# Side-chain swaps in a nanobody against an ester cyclase

Target, ester cyclase: MSEDNKTSMQRLYQEVIGEGRIELIDELVSPGFVEHEAAPGLEPNRDGVKQFFGMFRAAAPDLTATVEDLIAEGDRVVARVWFSGTQTGELFGLPATGKQFRFQAIDILRFEEGLAVEHWGVTDMAGLMGQLGAPAPETAGTA

Starting nanobody (numbered sequentially, like the target): QVQLQESGGGLVQPGGSLRLSCAASGTDDDTLGLGWYRQAPGKERELVASIIFGVYLYYAESVEGRFTISRDNVKNTLYLQMNSLKPEDTAMYYCRDFIDDSWGQGTQVTVSS

Here is the predicted structure of the unmutated complex.
Amino acid sequence: MSEDNKTSMQRLYQEVIGEGRIELIDELVSPGFVEHEAAPGLEPNRDGVKQFFGMFRAAAPDLTATVEDLIAEGDRVVARVWFSGTQTGELFGLPATGKQFRFQAIDILRFEEGLAVEHWGVTDMAGLMGQLGAPAPETAGTA
Amino acid sequence: QVQLQESGGGLVQPGGSLRLSCAASGTDDDTLGLGWYRQAPGKERELVASIIFGVYLYYAESVEGRFTISRDNVKNTLYLQMNSLKPEDTAMYYCRDFIDDSWGQGTQVTVSS
Repeated sequence: MSEDNKTSMQRLYQEVIGEGRIELIDELVSPGFVEHEAAPGLEPNRDGVKQFFGMFRAAAPDLTATVEDLIAEGDRVVARVWFSGTQTGELFGLPATGKQFRFQAIDILRFEEGLAVEHWGVTDMAGLMGQLGAPAPETAGTA
Repeated sequence: QVQLQESGGGLVQPGGSLRLSCAASGTDDDTLGLGWYRQAPGKERELVASIIFGVYLYYAESVEGRFTISRDNVKNTLYLQMNSLKPEDTAMYYCRDFIDDSWGQGTQVTVSS
């Protein structure tokens, strides 16, 4: 189970994200999946994850994930991962800049019966956006 | 589907100011991003400014320092404050929601000397 879960998480990074096989999310992720790190405006579920990575891959077809650490305990797998690529298309309202990017994330997946059912994560989004020309402003936002 | 309605365009002299508004309806108030585009006669539509994930701001180089994008989450309204306007800023201005790729009908800004 723990080794199978580690393999499934590696397939998400390599085959779905790195190779663009978004359809494999239906094989690896439960229909009841809950996303705790959903981008604003996306559904916190399996469909929202598909939409997010579909948009990202369209803007950076060379997107890759390099897993630095992969740790399994019980029904959870934790990965420390680097994402890299080149923005050749419009991404989230950023024009295609041709800029290369590299950012880190830590992802935690919980598995049930071989399928991912929950995700928590921390992503260096500020680093990514700053590299692509959209730094966070100094103005006060709403809490 | 998000419905977007722009307003605030008009005729202005060079050096003047205008504030564009884009009222959004038909959805919850969260979105991946909102942005302003413009299209001058005979030119392609270009991105002017955007707010991404509610906090990250992008400005085209031609308007940086003169234009300010902002959002009022209570009113669900996107704004573009345009200062120090130039004849080159003359265009139809559109707002866009990046999550469902919705566009408004546009509001005309004309800067004439």

All structures and effects reported here come from computational prediction, not from measurement.

## Round 1: F98W and I99L

In the binder's CDR3, F98 rests on target F92 and G93, and I99 on target G41 and L42. Our model suggests that F98W with I99L enhances recognition of the target, and the pair becomes the running best.

W98 adds contacts with target M55, E90 and L91 and hydrogen-bonds to E90, while L99 also reaches M55. Tryptophan's larger ring and NH donor probably suit this partly polar patch, though neither swap is tested alone.

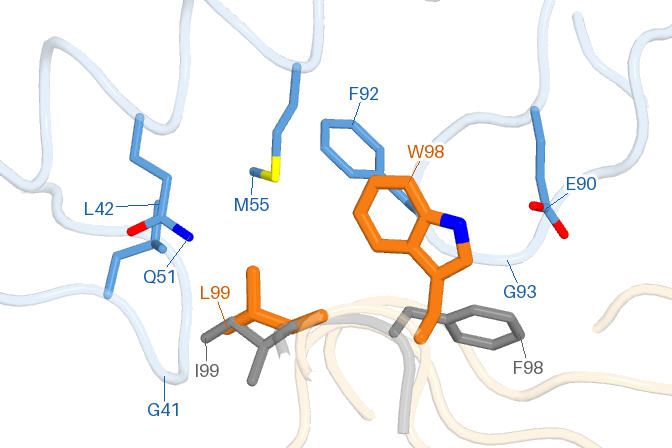
F98W and I99L near target G41, L42, M55, E90 and F92, with old side chains gray, new ones orange and target residues blue. In every panel, a dashed line is a polar contact in that particular model; the discussion ignores those that don't recur across predictions.

## Round 2: D28I and D30K

In CDR1, D28 has no lasting contact and D30 only grazes target G41. In the prediction, D28I with D30K seems to leave affinity intact, so the running best stands.

I28 stays unengaged. K30 hydrogen-bonds to G41 backbone to backbone, which may explain why charge matters little here.

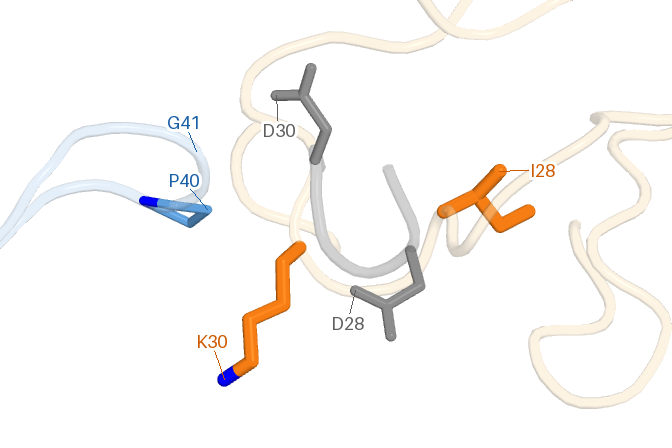
D30K and D28I with target P40 and G41.

## Round 3: D30E, L32R, I52V and L99R

Binder D30 grazes target G41, and L32 lies against A39, P40 and F92. I52, in CDR2, touches target F92, L94 and M129, and L99 touches G41, L42 and M55. The predicted call on these swaps: far worse.

V52 keeps its partners, but E30 and R32 make no lasting contact. R99 trades L42 and M55 for a hydrogen bond to the G41 backbone. Charged side chains probably suit these nonpolar surfaces poorly.

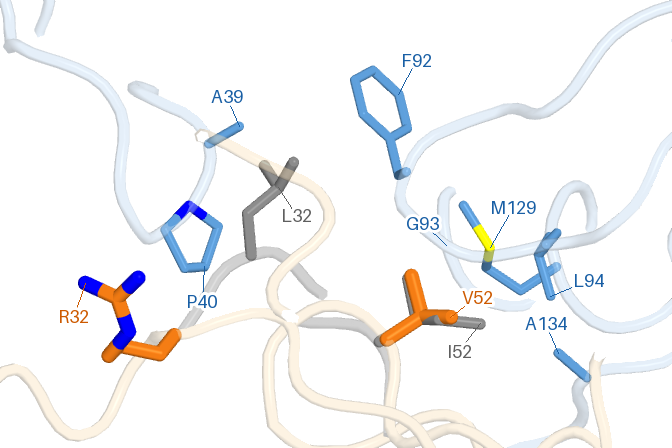
I52V and L32R near target P40, F92, L94 and M129.

## Round 4: L32T, S50F, I52R and Y56I

Binder L32 and I52 flank target F92, and S50 hydrogen-bonds to the G93 backbone. Y56, in CDR2, lies across target M125, A126, M129, A134 and A136 and bonds to the A126 backbone. Once this variant is considered, binding is expected to fall sharply below the running best.

No reliable binding mode emerges. Charge at 52 and loss of the tyrosine are plausible causes.

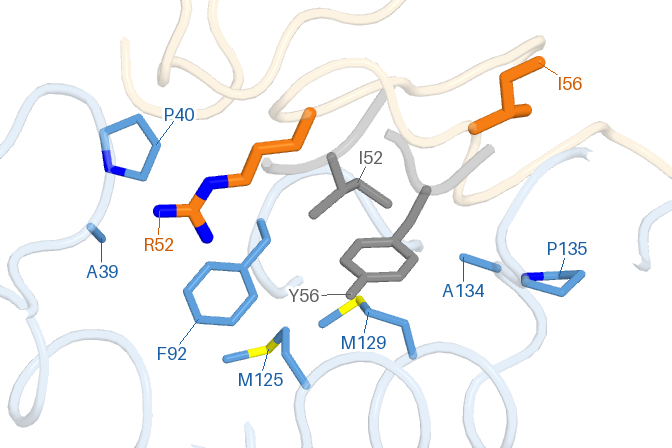
Y56I and I52R laid onto the earlier pose, near target F92, M125 and M129.

## Round 5: G33V, I52W, Y56V and R96K

Binder G33 grazes target F92, I52 and Y56 share M129, and R96 in CDR3 forms a salt bridge with E90. Our model suggests that these swaps severely hinder recognition.

The binder cannot be placed with confidence. Tryptophan may crowd position 52, while valine is probably too short to replace Y56.

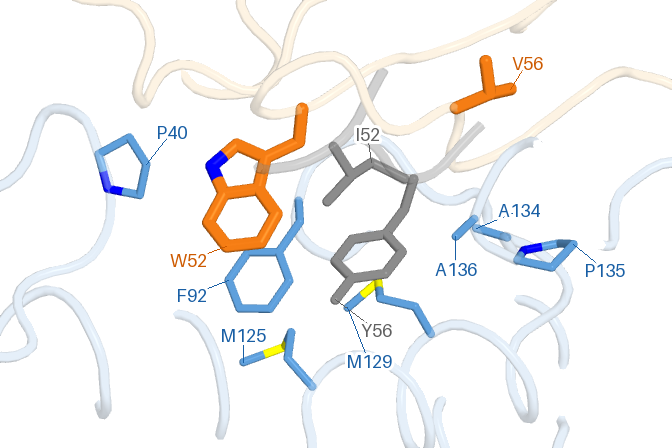
Y56V and I52W laid onto the earlier pose, near target F92, M125 and M129.

## Round 6: D28I, G33A, V55R and Y58F

Binder D28 makes no lasting contact, and G33 grazes target F92. In CDR2, V55 brushes target P135 to P137, and Y58 rests on L94 and P95. These swaps seem to enhance predicted affinity, and all are carried into the new running best.

F58 keeps L94, and framework L47 moves from target P95 to L94. I28, A33 and R55 touch little or nothing, and framework Y37 and CDR2 S50 lose hydrogen bonds to E90 and G93. The contacts do not explain the gain.

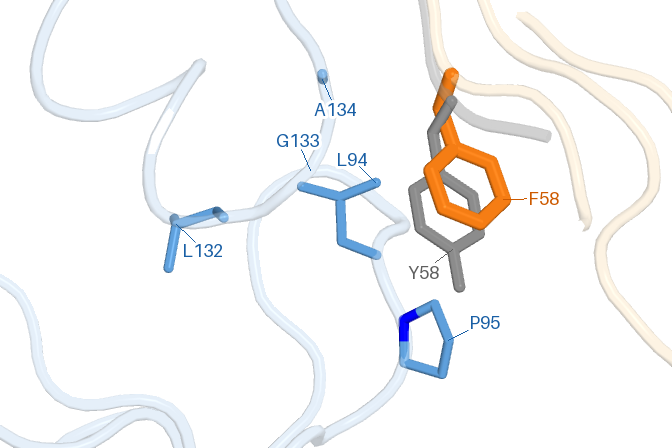
Y58F near target L94, P95 and A134.

## Round 7: R55M, Y56L, L57F and W98K

Binder R55 brushes target A136 and P137, while L57 touches P137 and pairs backbones with P135. Y56 and W98 cover the patches around target M129 and F92. The predicted call: far worse.

The pose is uncertain. Removing both broadly contacting rings together is a likely cause.

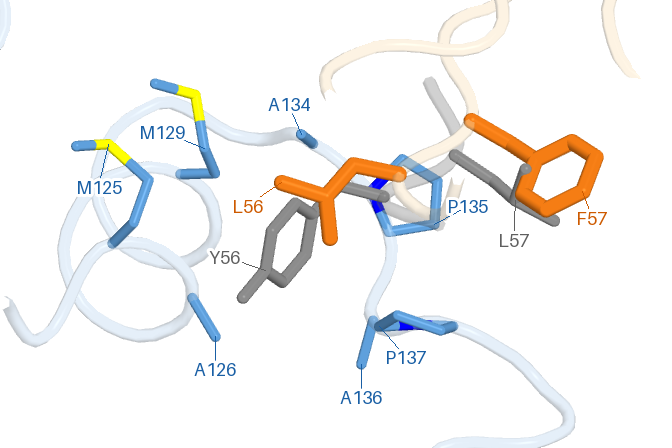
Y56L and L57F near target M125, M129, P135 and P137.

## Round 8: F53M, Y56F, R96Y and L99N

Binder F53, in CDR2, touches target A39, P40, F92 and M125. Y56 bonds to target A126, R96 pairs with E90, and L99 meets G41, L42 and M55. With this variant, binding is expected to drop far below the running best.

No dependable pose results. The swaps remove a ring, a hydroxyl, a charge and a nonpolar side chain together, so the loss cannot be assigned.

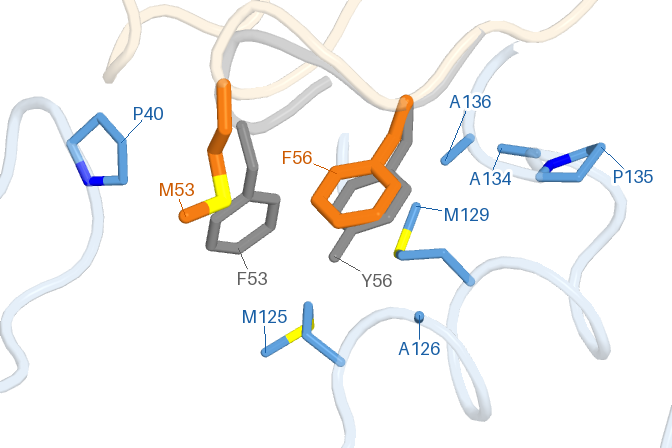
Y56F and F53M laid onto the earlier pose, near target P40, M125 and A126.

## Round 9: A33G, R55V, F58Y and W98F

These swaps restore starting residues. Binder A33 and R55 lightly touch the target, F58 rests on L94, and W98 spans M55 and E90 to G93. Our model suggests that the reversions hinder recognition.

F98 holds only G93, and L99 loses M55, although Y58 regains P95 and L32 gains contacts. This supports a role for tryptophan without isolating it.

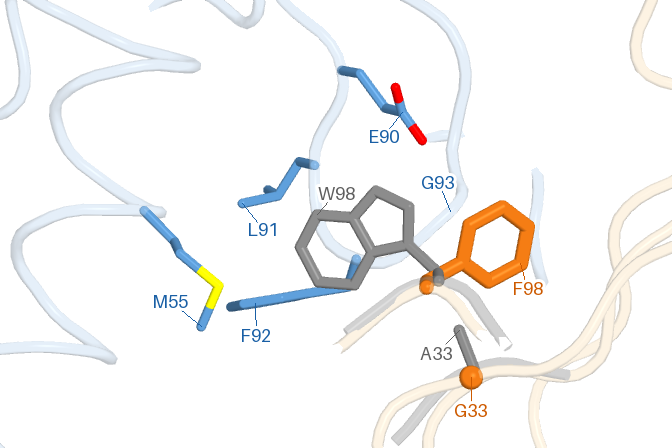
W98F and A33G near target M55, E90, F92 and G93.

## Round 10: A33Y and Y56R

Binder A33 grazes target F92, and Y56 bridges the M125–M129 helix and the A134–A136 loop. A33Y with Y56R seems to diminish predicted affinity greatly.

Y33 gains packing on P40 and F92 and a bond to the P40 backbone, but binder D30, L32 and F53 lose contacts. R56 gives up M125 and P135 and bonds to A134 instead of A126. Crowding at 33, poorer coverage at 56, or both may be responsible.

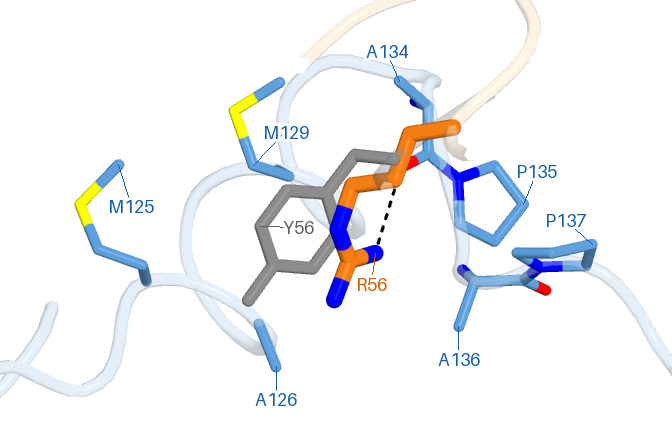
Y56R near target M125, A126, M129 and A134.

## Round 11: D30S, L32V, Y56N and R96K

Binder D30 pairs backbones with target G41, L32 touches F92, Y56 covers the M129 patch, and R96 pairs with E90. The predicted call: worse.

N56 retains only M129 and A134, bonding to the latter's backbone. S30 loses its bond, and V32 takes over G41 and L42 from L99. K96 drops the salt bridge, suggesting that positive charge alone does not replace arginine's reach and geometry.

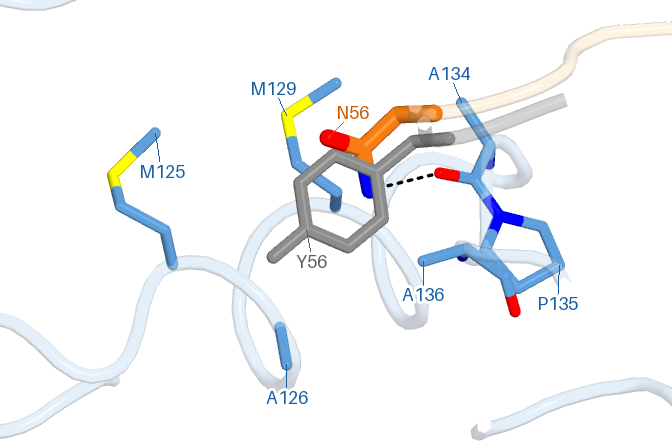
Y56N near target A126, M129 and A134.

## Round 12: L57I and F58Y

Binder L57 meets target P135 and P137, and F58 rests on L94. With L57I and F58Y, binding is expected to stay level with the running best, which is retained.

I57 preserves the backbone bond and packing, and Y58 adds P95 and A134. Either ring appears acceptable at 58, so Y58F alone is unlikely to explain round 6.

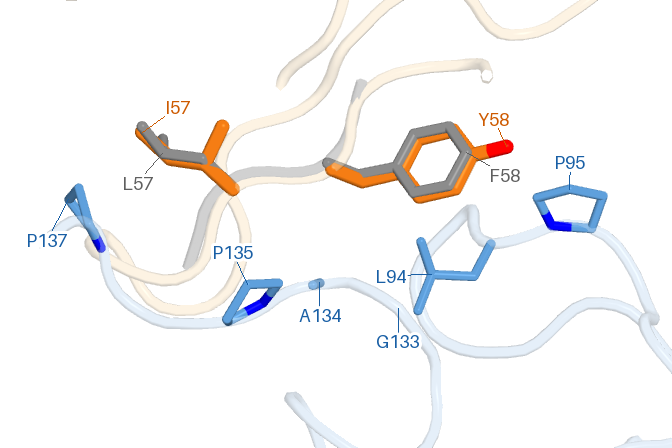
L57I and F58Y near target L94, P95, P135 and P137.

## Round 13: L32S and I52V

Binder L32 and I52 both touch target F92, and I52 also reaches L94 and M129. Our model suggests that L32S with I52V hinders recognition.

V52 keeps the same partners, whereas S32 leaves F92 and merely skims P40 and G41. Lost nonpolar contact at 32 is the likelier cause, though valine may also fit less snugly.

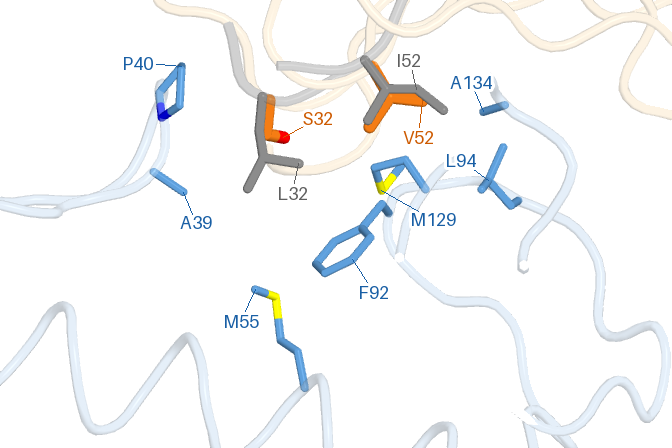
I52V and L32S near target P40, F92, L94 and M129.

## Round 14: L32G, R55L, Y56M and L57F

Binder L32 touches target F92, Y56 covers the M129 patch, and R55 and L57 lie by P137. These swaps seem to diminish predicted affinity sharply.

L55 and F57 preserve the old contacts. G32 exchanges F92 for a backbone bond to P40, and M56 keeps only M129 and A136. Reduced packing at 32 and 56 probably accounts for the drop.

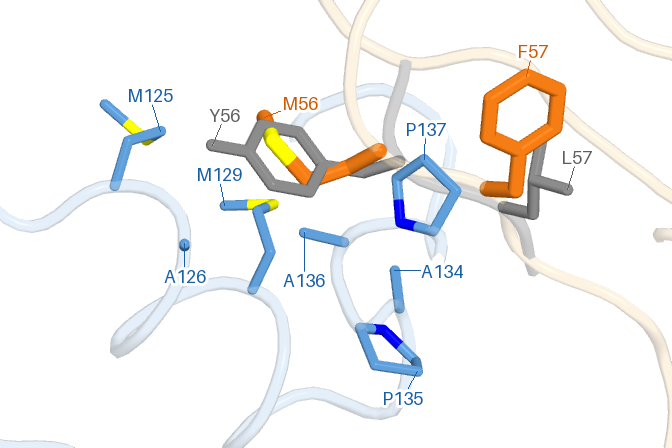
Y56M and L57F near target M129, P135, A136 and P137.

## Round 15: T31I and L57W

Binder T31, in CDR1, skims target P40, while L57 meets P135 and P137. The predicted call on T31I with L57W: no real difference, and neither is kept.

Contacts at both positions are unchanged. Position 57 probably tolerates bulk because its hydrogen bond uses the backbone.

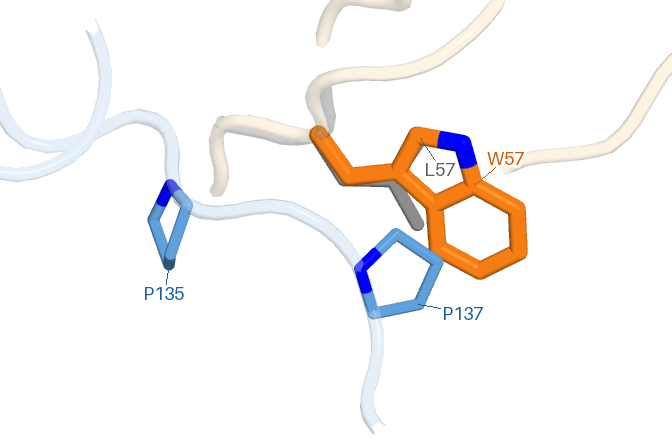
L57W beside target P135 and P137.

## Round 16: R55N, Y56G, L57V and F58L

This CDR2 stretch follows the target's M125–M129 helix and A134–P137 loop, with F58 on L94. Once these swaps are considered, binding is expected to decrease steeply relative to the running best.

The pose shifts. N55 and G56 disengage and V57 loses the backbone bond, though L58 still touches L94. Removing the side chain at 56 plausibly unseats the loop.

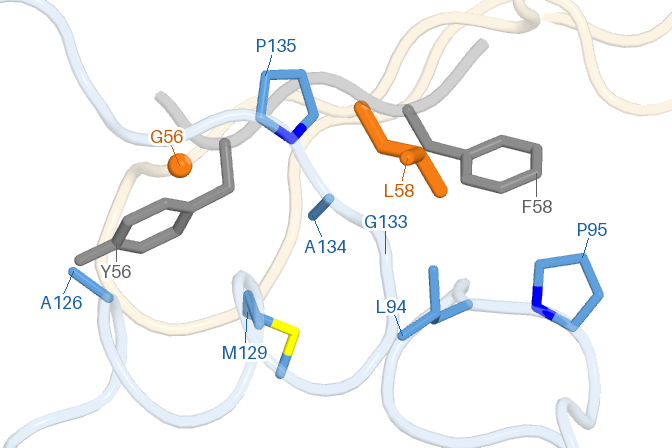
Y56G and F58L near target L94, A126, M129 and P135.

## Round 17: Y56M, F58S, R96L and L99R

Binder Y56 covers target M129 and its neighbors, F58 touches L94, R96 pairs with E90, and L99 meets G41, L42 and M55. Our model suggests that these swaps strongly hinder recognition.

No trustworthy pose is found, perhaps because packing and the salt bridge are disrupted together.

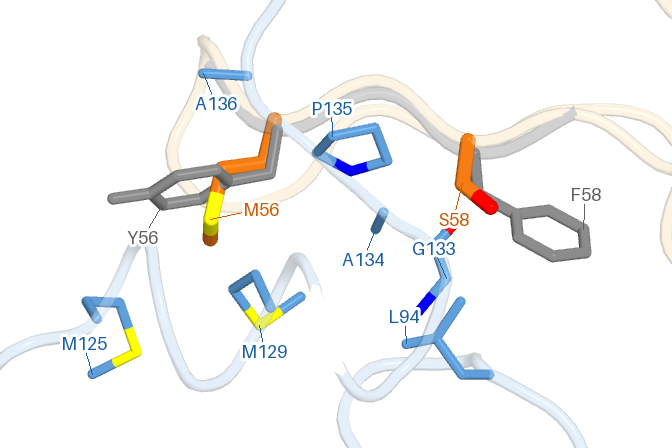
Y56M and F58S laid onto the earlier pose, near target L94, M125 and M129.

## The final design

The overall best comes from round 6 and carries D28I, G33A, V55R, Y58F, F98W and I99L. It has a confidently modelled interface and is predicted to bind far better than the start.

Final sequence: QVQLQESGGGLVQPGGSLRLSCAASGTIDDTLALGWYRQAPGKERELVASIIFGRYLFYAESVEGRFTISRDNVKNTLYLQMNSLKPEDTAMYYCRDWLDDSWGQGTQVTVSS

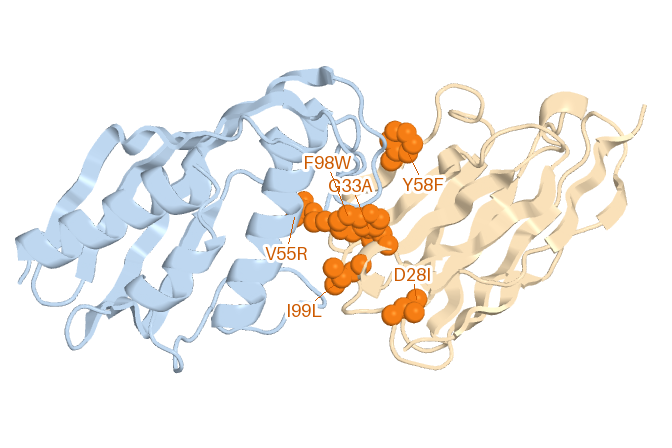
The final complex, with the target pale blue, the binder pale orange and side chains that differ from the start as orange spheres.

## What this target wants

The predictions favor nonpolar coverage of target F92, L94, M55, M125 and M129, secured by a few polar bonds. Binder Y56 supplies a broad ring and a hydrogen bond to the A126 backbone. Every variant replacing it fares worse, although each also carries other swaps. W98 and R96 engage target E90, with the tryptophan also covering M55 and F92.

Around these, the favored design has aliphatic side chains at binder 32, 52 and 99, aromatic rings at 53 and 58, and a small residue at 33. Positions 28, 30, 31 and 57 appear more tolerant, with 30 and 57 bonding through their backbones.

The predictions disfavor variants that shrink 32, 56 or 98, put charge at 32, 52 or 99, or give up the R96 salt bridge. In these variants, a new hydrogen bond does not appear to make up for lost packing.